User: The binder covers a helical surface of myosin heavy chain from Nostocaceae, where exposed hydrophobic side chains lie among glutamines and charged groups.

The target sequence is: MTFTLDNRSQNKESSLTQALRQIQQLNSKIAVLEQQHQDYVQKQQNLITAIAEICISPIQEVQALRILIYRGEAACRQYLRSVLMKQNQATKMSAEQMEKPTLTKGAKNQSSLQNSKK

The starting design, a 76-residue minibinder, is: NEEEEEISEEIRKQAKKRYKIVVARYLIITMSSGKNKEKAQKLLEAFEKFDKYEDEDPEKEYKMMEEAEDLMEELS

Predicted structure:
Amino acid sequence: MTFTLDNRSQNKESSLTQALRQIQQLNSKIAVLEQQHQDYVQKQQNLITAIAEICISPIQEVQALRILIYRGEAACRQYLRSVLMKQNQATKMSAEQMEKPTLTKGAKNQSSLQNSKK
Amino acid sequence: NEEEEEISEEIRKQAKKRYKIVVARYLIITMSSGKNKEKAQKLLEAFEKFDKYEDEDPEKEYKMMEEAEDLMEELS
């Protein structure tokens, strides 16, 4: 606790009030900027988690991490989409074998429909 | 195309730590198998060089990552 011997700051009351208001405004601005920074960091942290979840081989994972480090988020997300496409193709082929591809067409094949894969 | 610099330095450091964990785990598995010992030794050397160059020489750091990736593909 510092003591104040000469406290003429009383005659600067409006100046002190003004400074306190400016400090409050600065603190509010800092809080907003910190929240924006945290949202940005969280988005990028989610990408590191996605790399570990999507890449099932260590080679894919190190490649995705290298891309993220040196080419950035967009390039890394593009690489992960290509990995997911390959995994979906492999999963779909296994499922088709399990479902016994004796489809008589009536059905699903529907081309027409072509939504998911084709 | 300046989107490449959008990641924070904190995230870049976290990504490099994750990279080292992945390579170290792969090395343990590969060296324990006893197969392809020469390439596994080269991968260990690239990993150690990455650790040496990390945050000191970005160009060599990147090159060691590429070399490690190529060796992992050959070992797989």

How do the two fit together?

Expert: All structures and binding changes here come from computation, not experiment. The binder's opening loop and helix 1 run from target Y40 and Q44 across I69, L65 and V62. Its helix 3 covers target I59, V62, R66 and Y70. Replacements always refer to the binder, and each variant is compared with the current lead, initially the starting design.

User: What does I7A/P58L do?

Expert: It is computed to be unfavorable. In the loop, binder I7 rests against target Q44 and L68, while the smaller alanine holds no lasting contact. Binder L58 in helix 3 gains contact with target Y70, but the pose shifts and binder I11 leaves target Q44 and Q45.

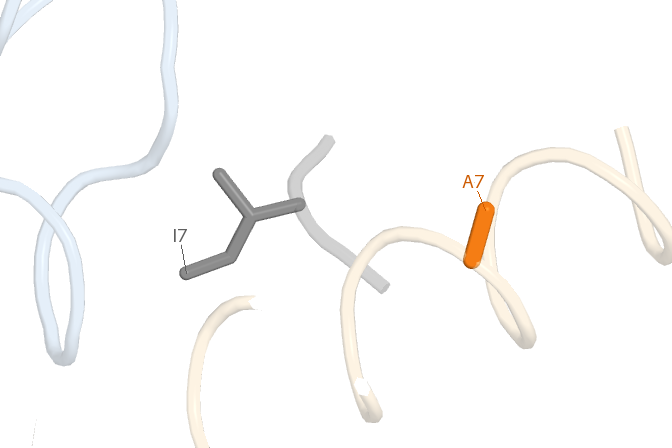
Binder I7A is shown with the old side chain gray and the new one orange; target residues, blue in these close-ups, are too distant to appear. In every panel, a dashed line is a polar contact in that particular model; the discussion ignores those that don't recur across predictions.

User: And E61G/E69G, both in helix 3?

Expert: The pair is computed to be strongly unfavorable, with no reliable pose. Binder E61 normally hydrogen-bonds to target Y70, and binder E69 engages target V62, Q63 and, through a salt bridge, R66. Glycines offer none of this and may also weaken the helix.

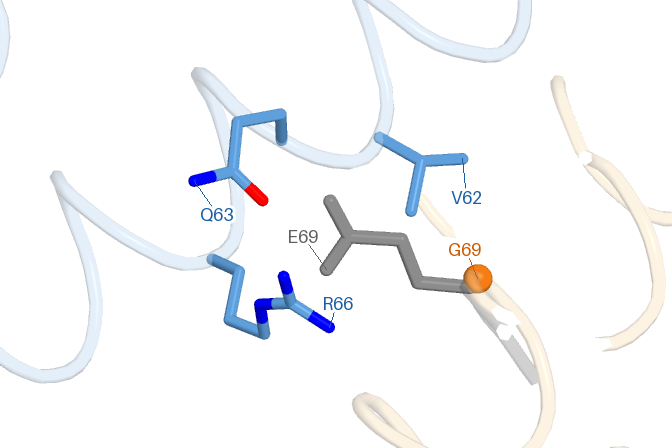
Binder E69G is shown with target V62, Q63 and R66.

User: What about I11Q in helix 1?

Expert: This replacement is computed to be unfavorable. Binder I11 nestles against target V41, Q44 and Q45, whereas glutamine only grazes target Y40, I48 and E73 in a shifted pose. A long, flexible polar side chain seems to fit this spot poorly.

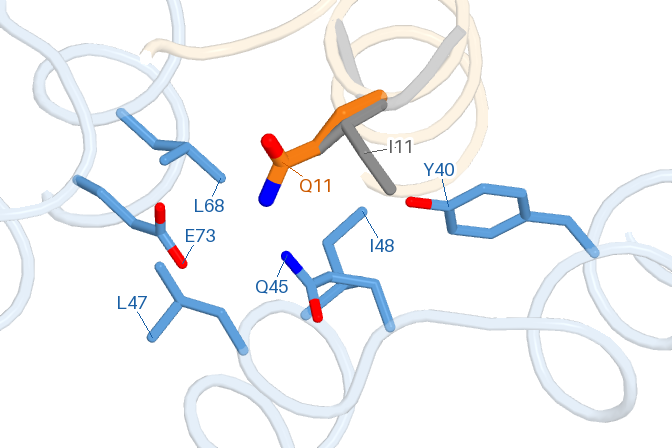
Binder I11Q is shown with target Y40, Q45, L47, I48, L68 and E73.

User: How does I7A/Q14A fare?

Expert: It is computed to be neutral, so the starting design stays. Binder A7 loses most of the isoleucine's contact. As the pose shifts, binder position 14 trades target Q45 for contact with Y40 and a backbone hydrogen bond to H37, which may compensate.

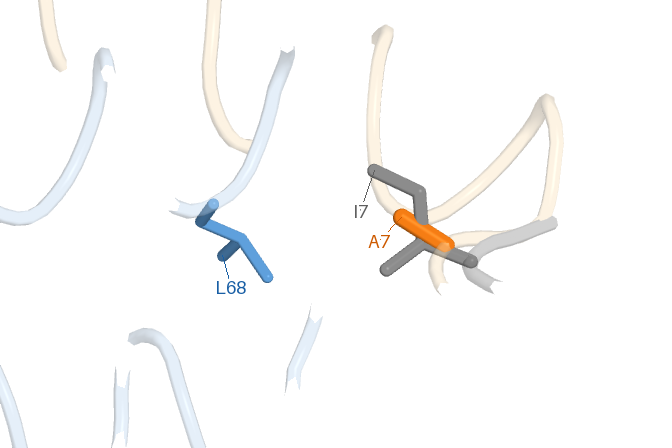
Binder I7A is shown with target L68.

User: What does P58L do alone?

Expert: It is computed to be favorable and becomes the current lead. Binder P58 hardly reaches target Y70, while leucine lies against the ring, plausibly burying more hydrophobic surface. Binder Y19 also gains target L65. This suggests that I7A was the burden when the two were paired.

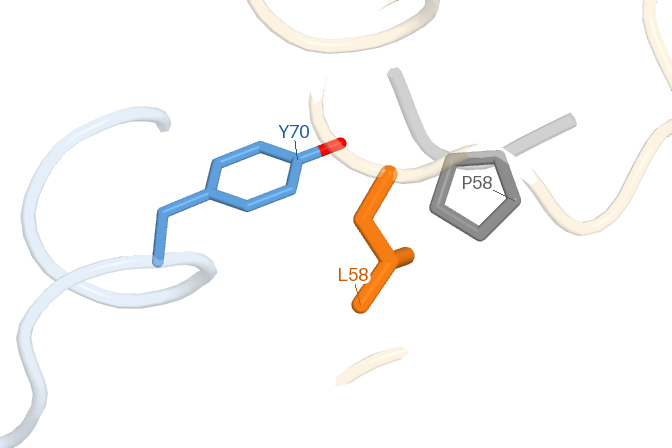
Binder P58L is shown with target Y70.

User: What happens with Y19H/E61N?

Expert: The change is computed to be highly unfavorable, and the pose becomes uncertain. In the current lead, binder Y19 in helix 1 covers hydrophobic target V62 and L65, and binder E61 hydrogen-bonds to target Y70. Histidine offers less greasy surface and asparagine less reach, so either could be responsible.

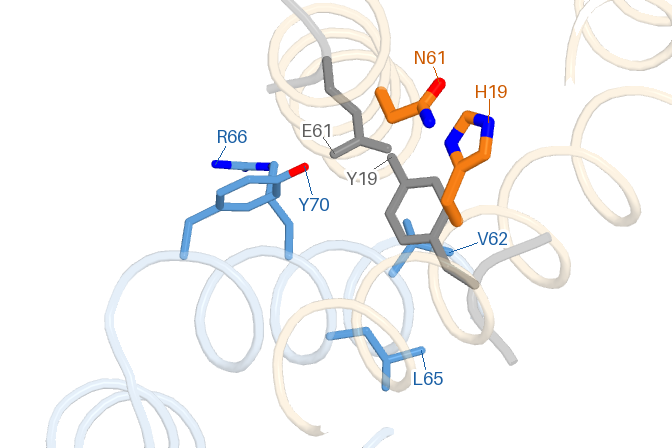
Binder Y19H/E61N is shown with target V62, L65, R66 and Y70.

User: How about E6K in the loop?

Expert: The charge reversal is computed to be unfavorable. The backbone of binder E6 hydrogen-bonds to target Y40, but lysine keeps no stable contact. The pose moves, and binder I7 and S8 lose their hold on target Q44. Since the original bond uses backbone, the side chain's effect is probably indirect.

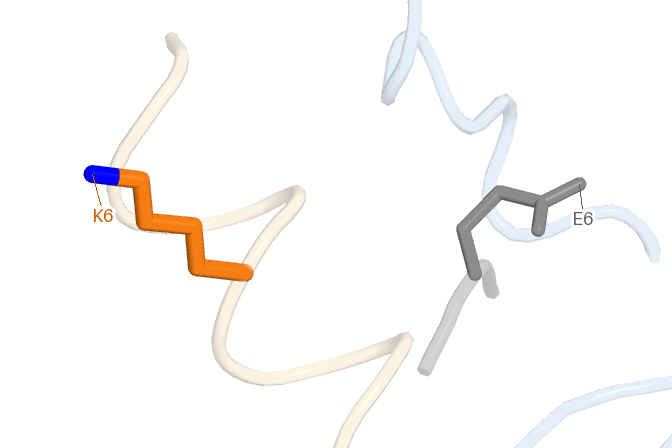
Binder E6K is shown with no target residue near enough to draw.

User: And S8K/L58H?

Expert: Together they are computed to be very unfavorable. Binder position 8 loses its backbone hydrogen bond to target Q44, and neighboring loop residues release target Y40 and L68 as the pose shifts. Binder H58 still meets target Y70, as leucine does. The detached loop is a plausible cause, though neither replacement is isolated.

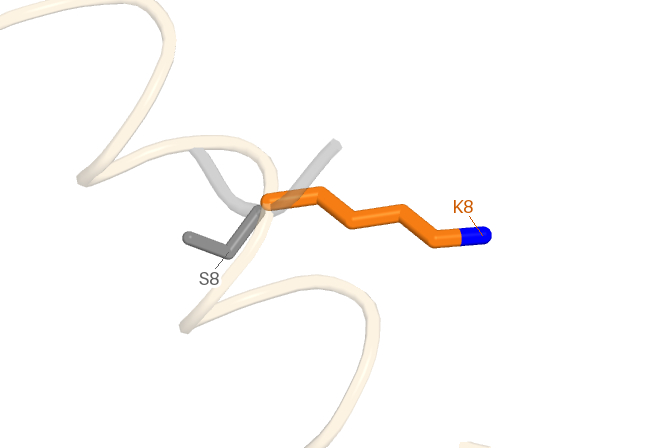
Binder S8K is shown with no target residue within drawing range.

User: What comes of R18L/E66L?

Expert: This variant is computed to be strongly unfavorable and lacks a dependable pose. Binder R18 in helix 1 forms a salt bridge with target E61 and leans on target L65, while binder E66 in helix 3 pairs with target R66. Leucines can form neither bridge, suggesting that charge pairing matters here.

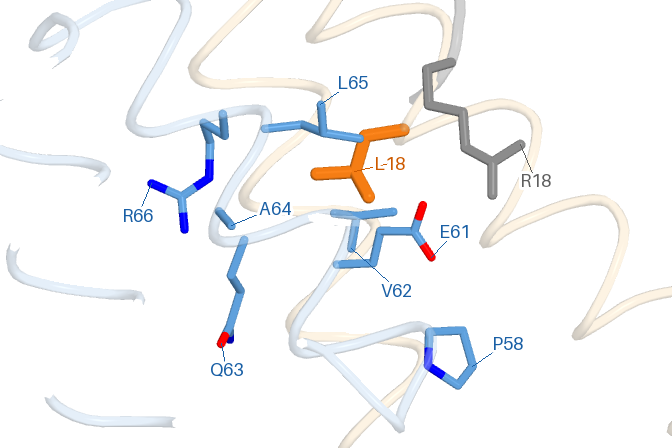
Binder R18L is shown with target P58 and the stretch from E61 to R66.

User: What about Y62W/E66D in helix 3?

Expert: The pair is computed to be unfavorable. Tryptophan retains binder Y62's contact with target R66 and Y70 but loses its hydrogen bonds to target R66 and R71. Binder D66 keeps the salt bridge to target R66. The missing tyrosine hydroxyl may explain the cost, though the shorter acid could contribute.

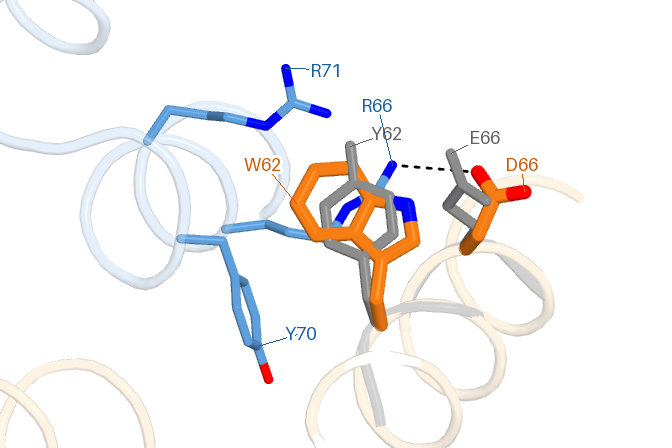
Binder Y62W/E66D is shown with target R66, Y70 and R71.

User: How does S8P/K16R compare?

Expert: It is computed to make no real difference and is not kept. Binder P8 exchanges serine's backbone hydrogen bond to target Q44 for close contact with target Y40, V41 and Q44, perhaps an even trade. In helix 1, binder R16 lies against target I69 just as lysine does.

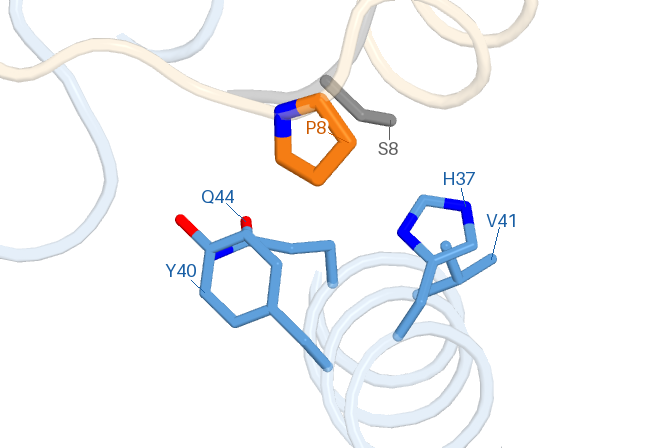
Binder S8P is shown with target H37, Y40, V41 and Q44.

User: And I7M/E69V?

Expert: That combination is computed to be sharply unfavorable. Binder M7 loses the isoleucine's contacts with target Q44, L68 and I69, and the loop's backbone hydrogen bonds vanish in a shifted pose. Binder V69 still touches target V62 and Q63 but cannot form the salt bridge to R66. Both losses may count.

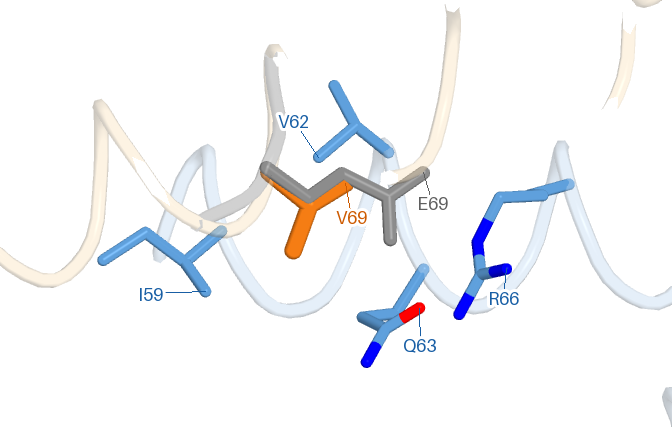
Binder E69V is shown with target I59, V62, Q63 and R66.

User: What does S8T/M65K do?

Expert: It is computed to be very unfavorable, leaving the pose in doubt. Binder M65 in helix 3 lies against target R66 and Y70, so lysine would bring a positive charge beside an arginine. Threonine might also disturb binder S8's backbone bond to target Q44, and the two effects cannot be separated.

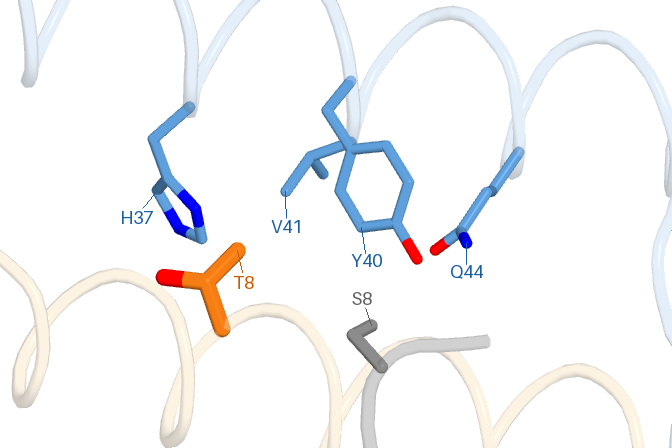
Binder S8T is shown with target H37, Y40, V41 and Q44.

User: What about E5N/I21E?

Expert: This pair is computed to be favorable and joins P58L in the current lead. Binder E5 in the loop only brushes target G72 and E73, and asparagine makes no lasting contact. Binder position 21 in helix 1 holds no stable contact before or after. Binder I7 gains target G72, but the contacts do little to explain the improvement.

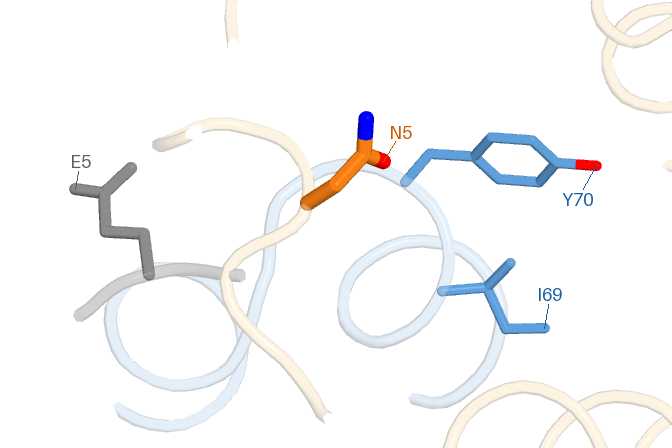
Binder E5N is shown with target I69 and Y70.

User: How does Y19H/S32A fare?

Expert: It is computed to be strongly unfavorable, without a trustworthy pose. Binder S32 in helix 1 has no regular target contact, so suspicion falls on replacing binder Y19 over target V62 and L65, although the alanine could affect the fold.

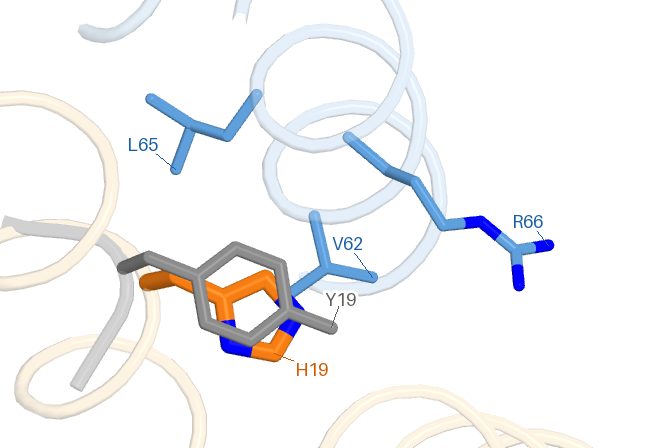
Binder Y19H is shown with target V62, L65 and R66.

User: And E10Y/Y19Q?

Expert: These replacements are computed to be highly unfavorable, and the pose is unresolved. Binder E10 in helix 1 only skims target V41 and Q45, while binder Y19 covers target V62 and L65. Every variant replacing Y19 fares badly, suggesting that this patch prefers a large aromatic ring, though each carries a second change.

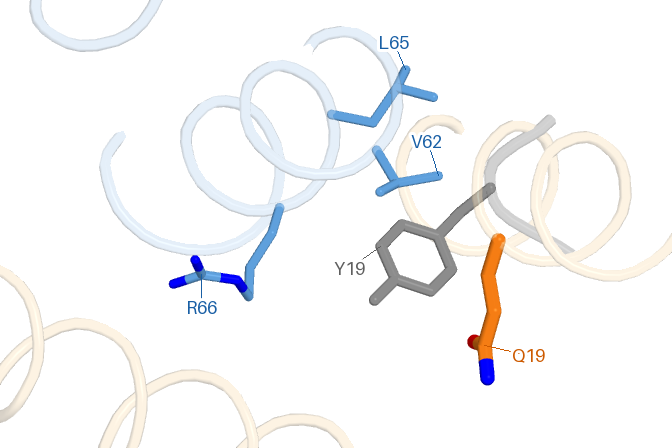
Binder Y19Q is shown with target V62, L65 and R66.

User: What happens with S8P/S76Q?

Expert: The result is computed to be neutral. Binder P8 again gives up the backbone bond to target Q44, this time resting against target H37, Y40 and V41. At the binder's tail, Q76 reaches target I59, which serine scarcely meets. Gains and losses appear to cancel, and the current lead stays.

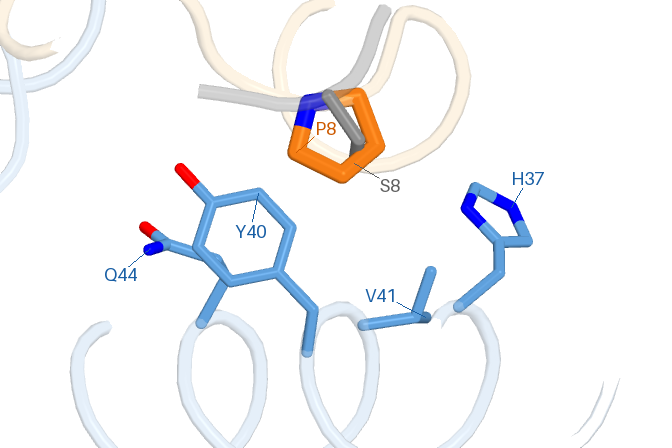
Binder S8P is shown with target H37, Y40, V41 and Q44.

User: And S76Q alone?

Expert: Binding is computed to be essentially unchanged, so it is not carried forward. Glutamine again adds contact with target I59, while binder E6 loses a backbone hydrogen bond to target Q44. Extra contact at the chain's end seems to offer little.

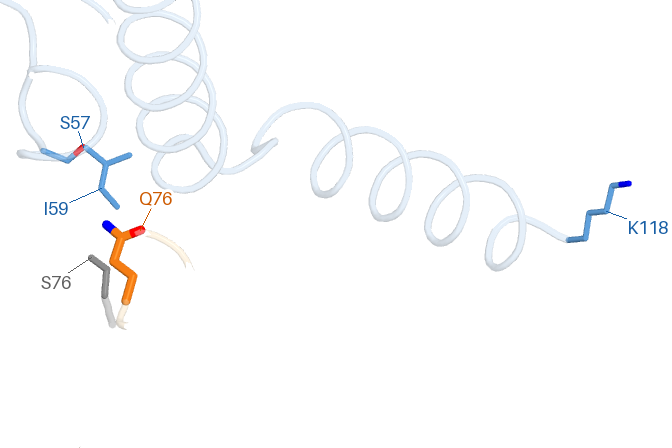
Binder S76Q is shown with target S57, I59 and K118.

User: What does E2P/I11S do?

Expert: It is computed to be favorable and becomes the current lead. Binder position 2, in the loop, has no lasting target contact either way. Binder S11 gives up isoleucine's contacts with target V41 and Q45 but hydrogen-bonds to Q44. Binder E6 swaps its bonds to target Y40 and Q44 for a backbone bond to target E73, and binder E10 gains target H37 and V41. A short polar group may fit where glutamine does not, though the proline could share the credit.

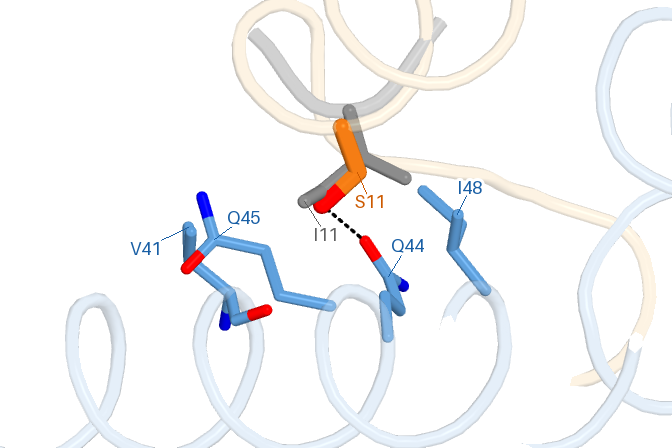
Binder I11S is shown with target V41, Q44, Q45 and I48.

User: Which design comes out best overall?

Expert: The one carrying E2P/E5N/I11S/I21E/P58L. It is computed to be far more favorable than the start, with a confidently modelled interface.

Its sequence is: NPEENEISEESRKQAKKRYKEVVARYLIITMSSGKNKEKAQKLLEAFEKFDKYEDEDLEKEYKMMEEAEDLMEELS

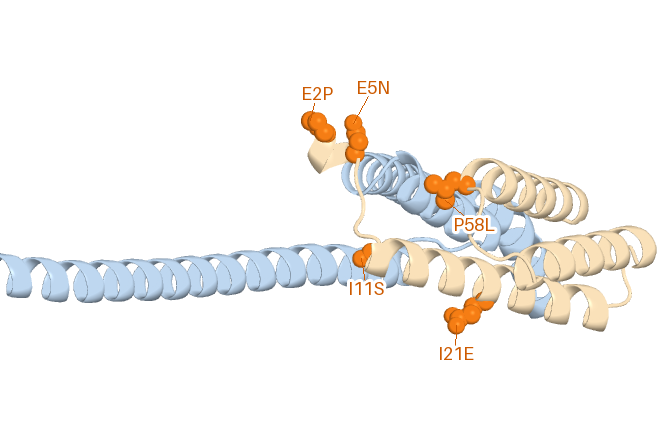
The final complex is shown with the target pale blue, the binder pale orange and side chains that differ from the start as orange spheres.

User: So what does this target want from a binder?

Expert: The predictions favor hydrophobic contact framed by matched charges. Binder Y19 covers target V62 and L65, while leucine at binder position 58, the only gain traced to a single replacement, joins binder Y62 and M65 around target Y70. Binder V22 and M72 supply further nonpolar contact near target P58 and V62, though neither is varied.

The favored polar partners are binder R18 for target E61, binder E69 for target R66, and binder E61 for target Y70. Near target Q44, the predictions favor keeping binder E6 and I7, with serine or proline at binder position 8 and, alongside E2P, serine at 11.

They argue against lysine at binder position 6 and glutamine at 11. On the weaker evidence of paired replacements, they also discourage removing the salt bridges, replacing binder Y19 with histidine or glutamine, and putting lysine at binder position 8 or 65.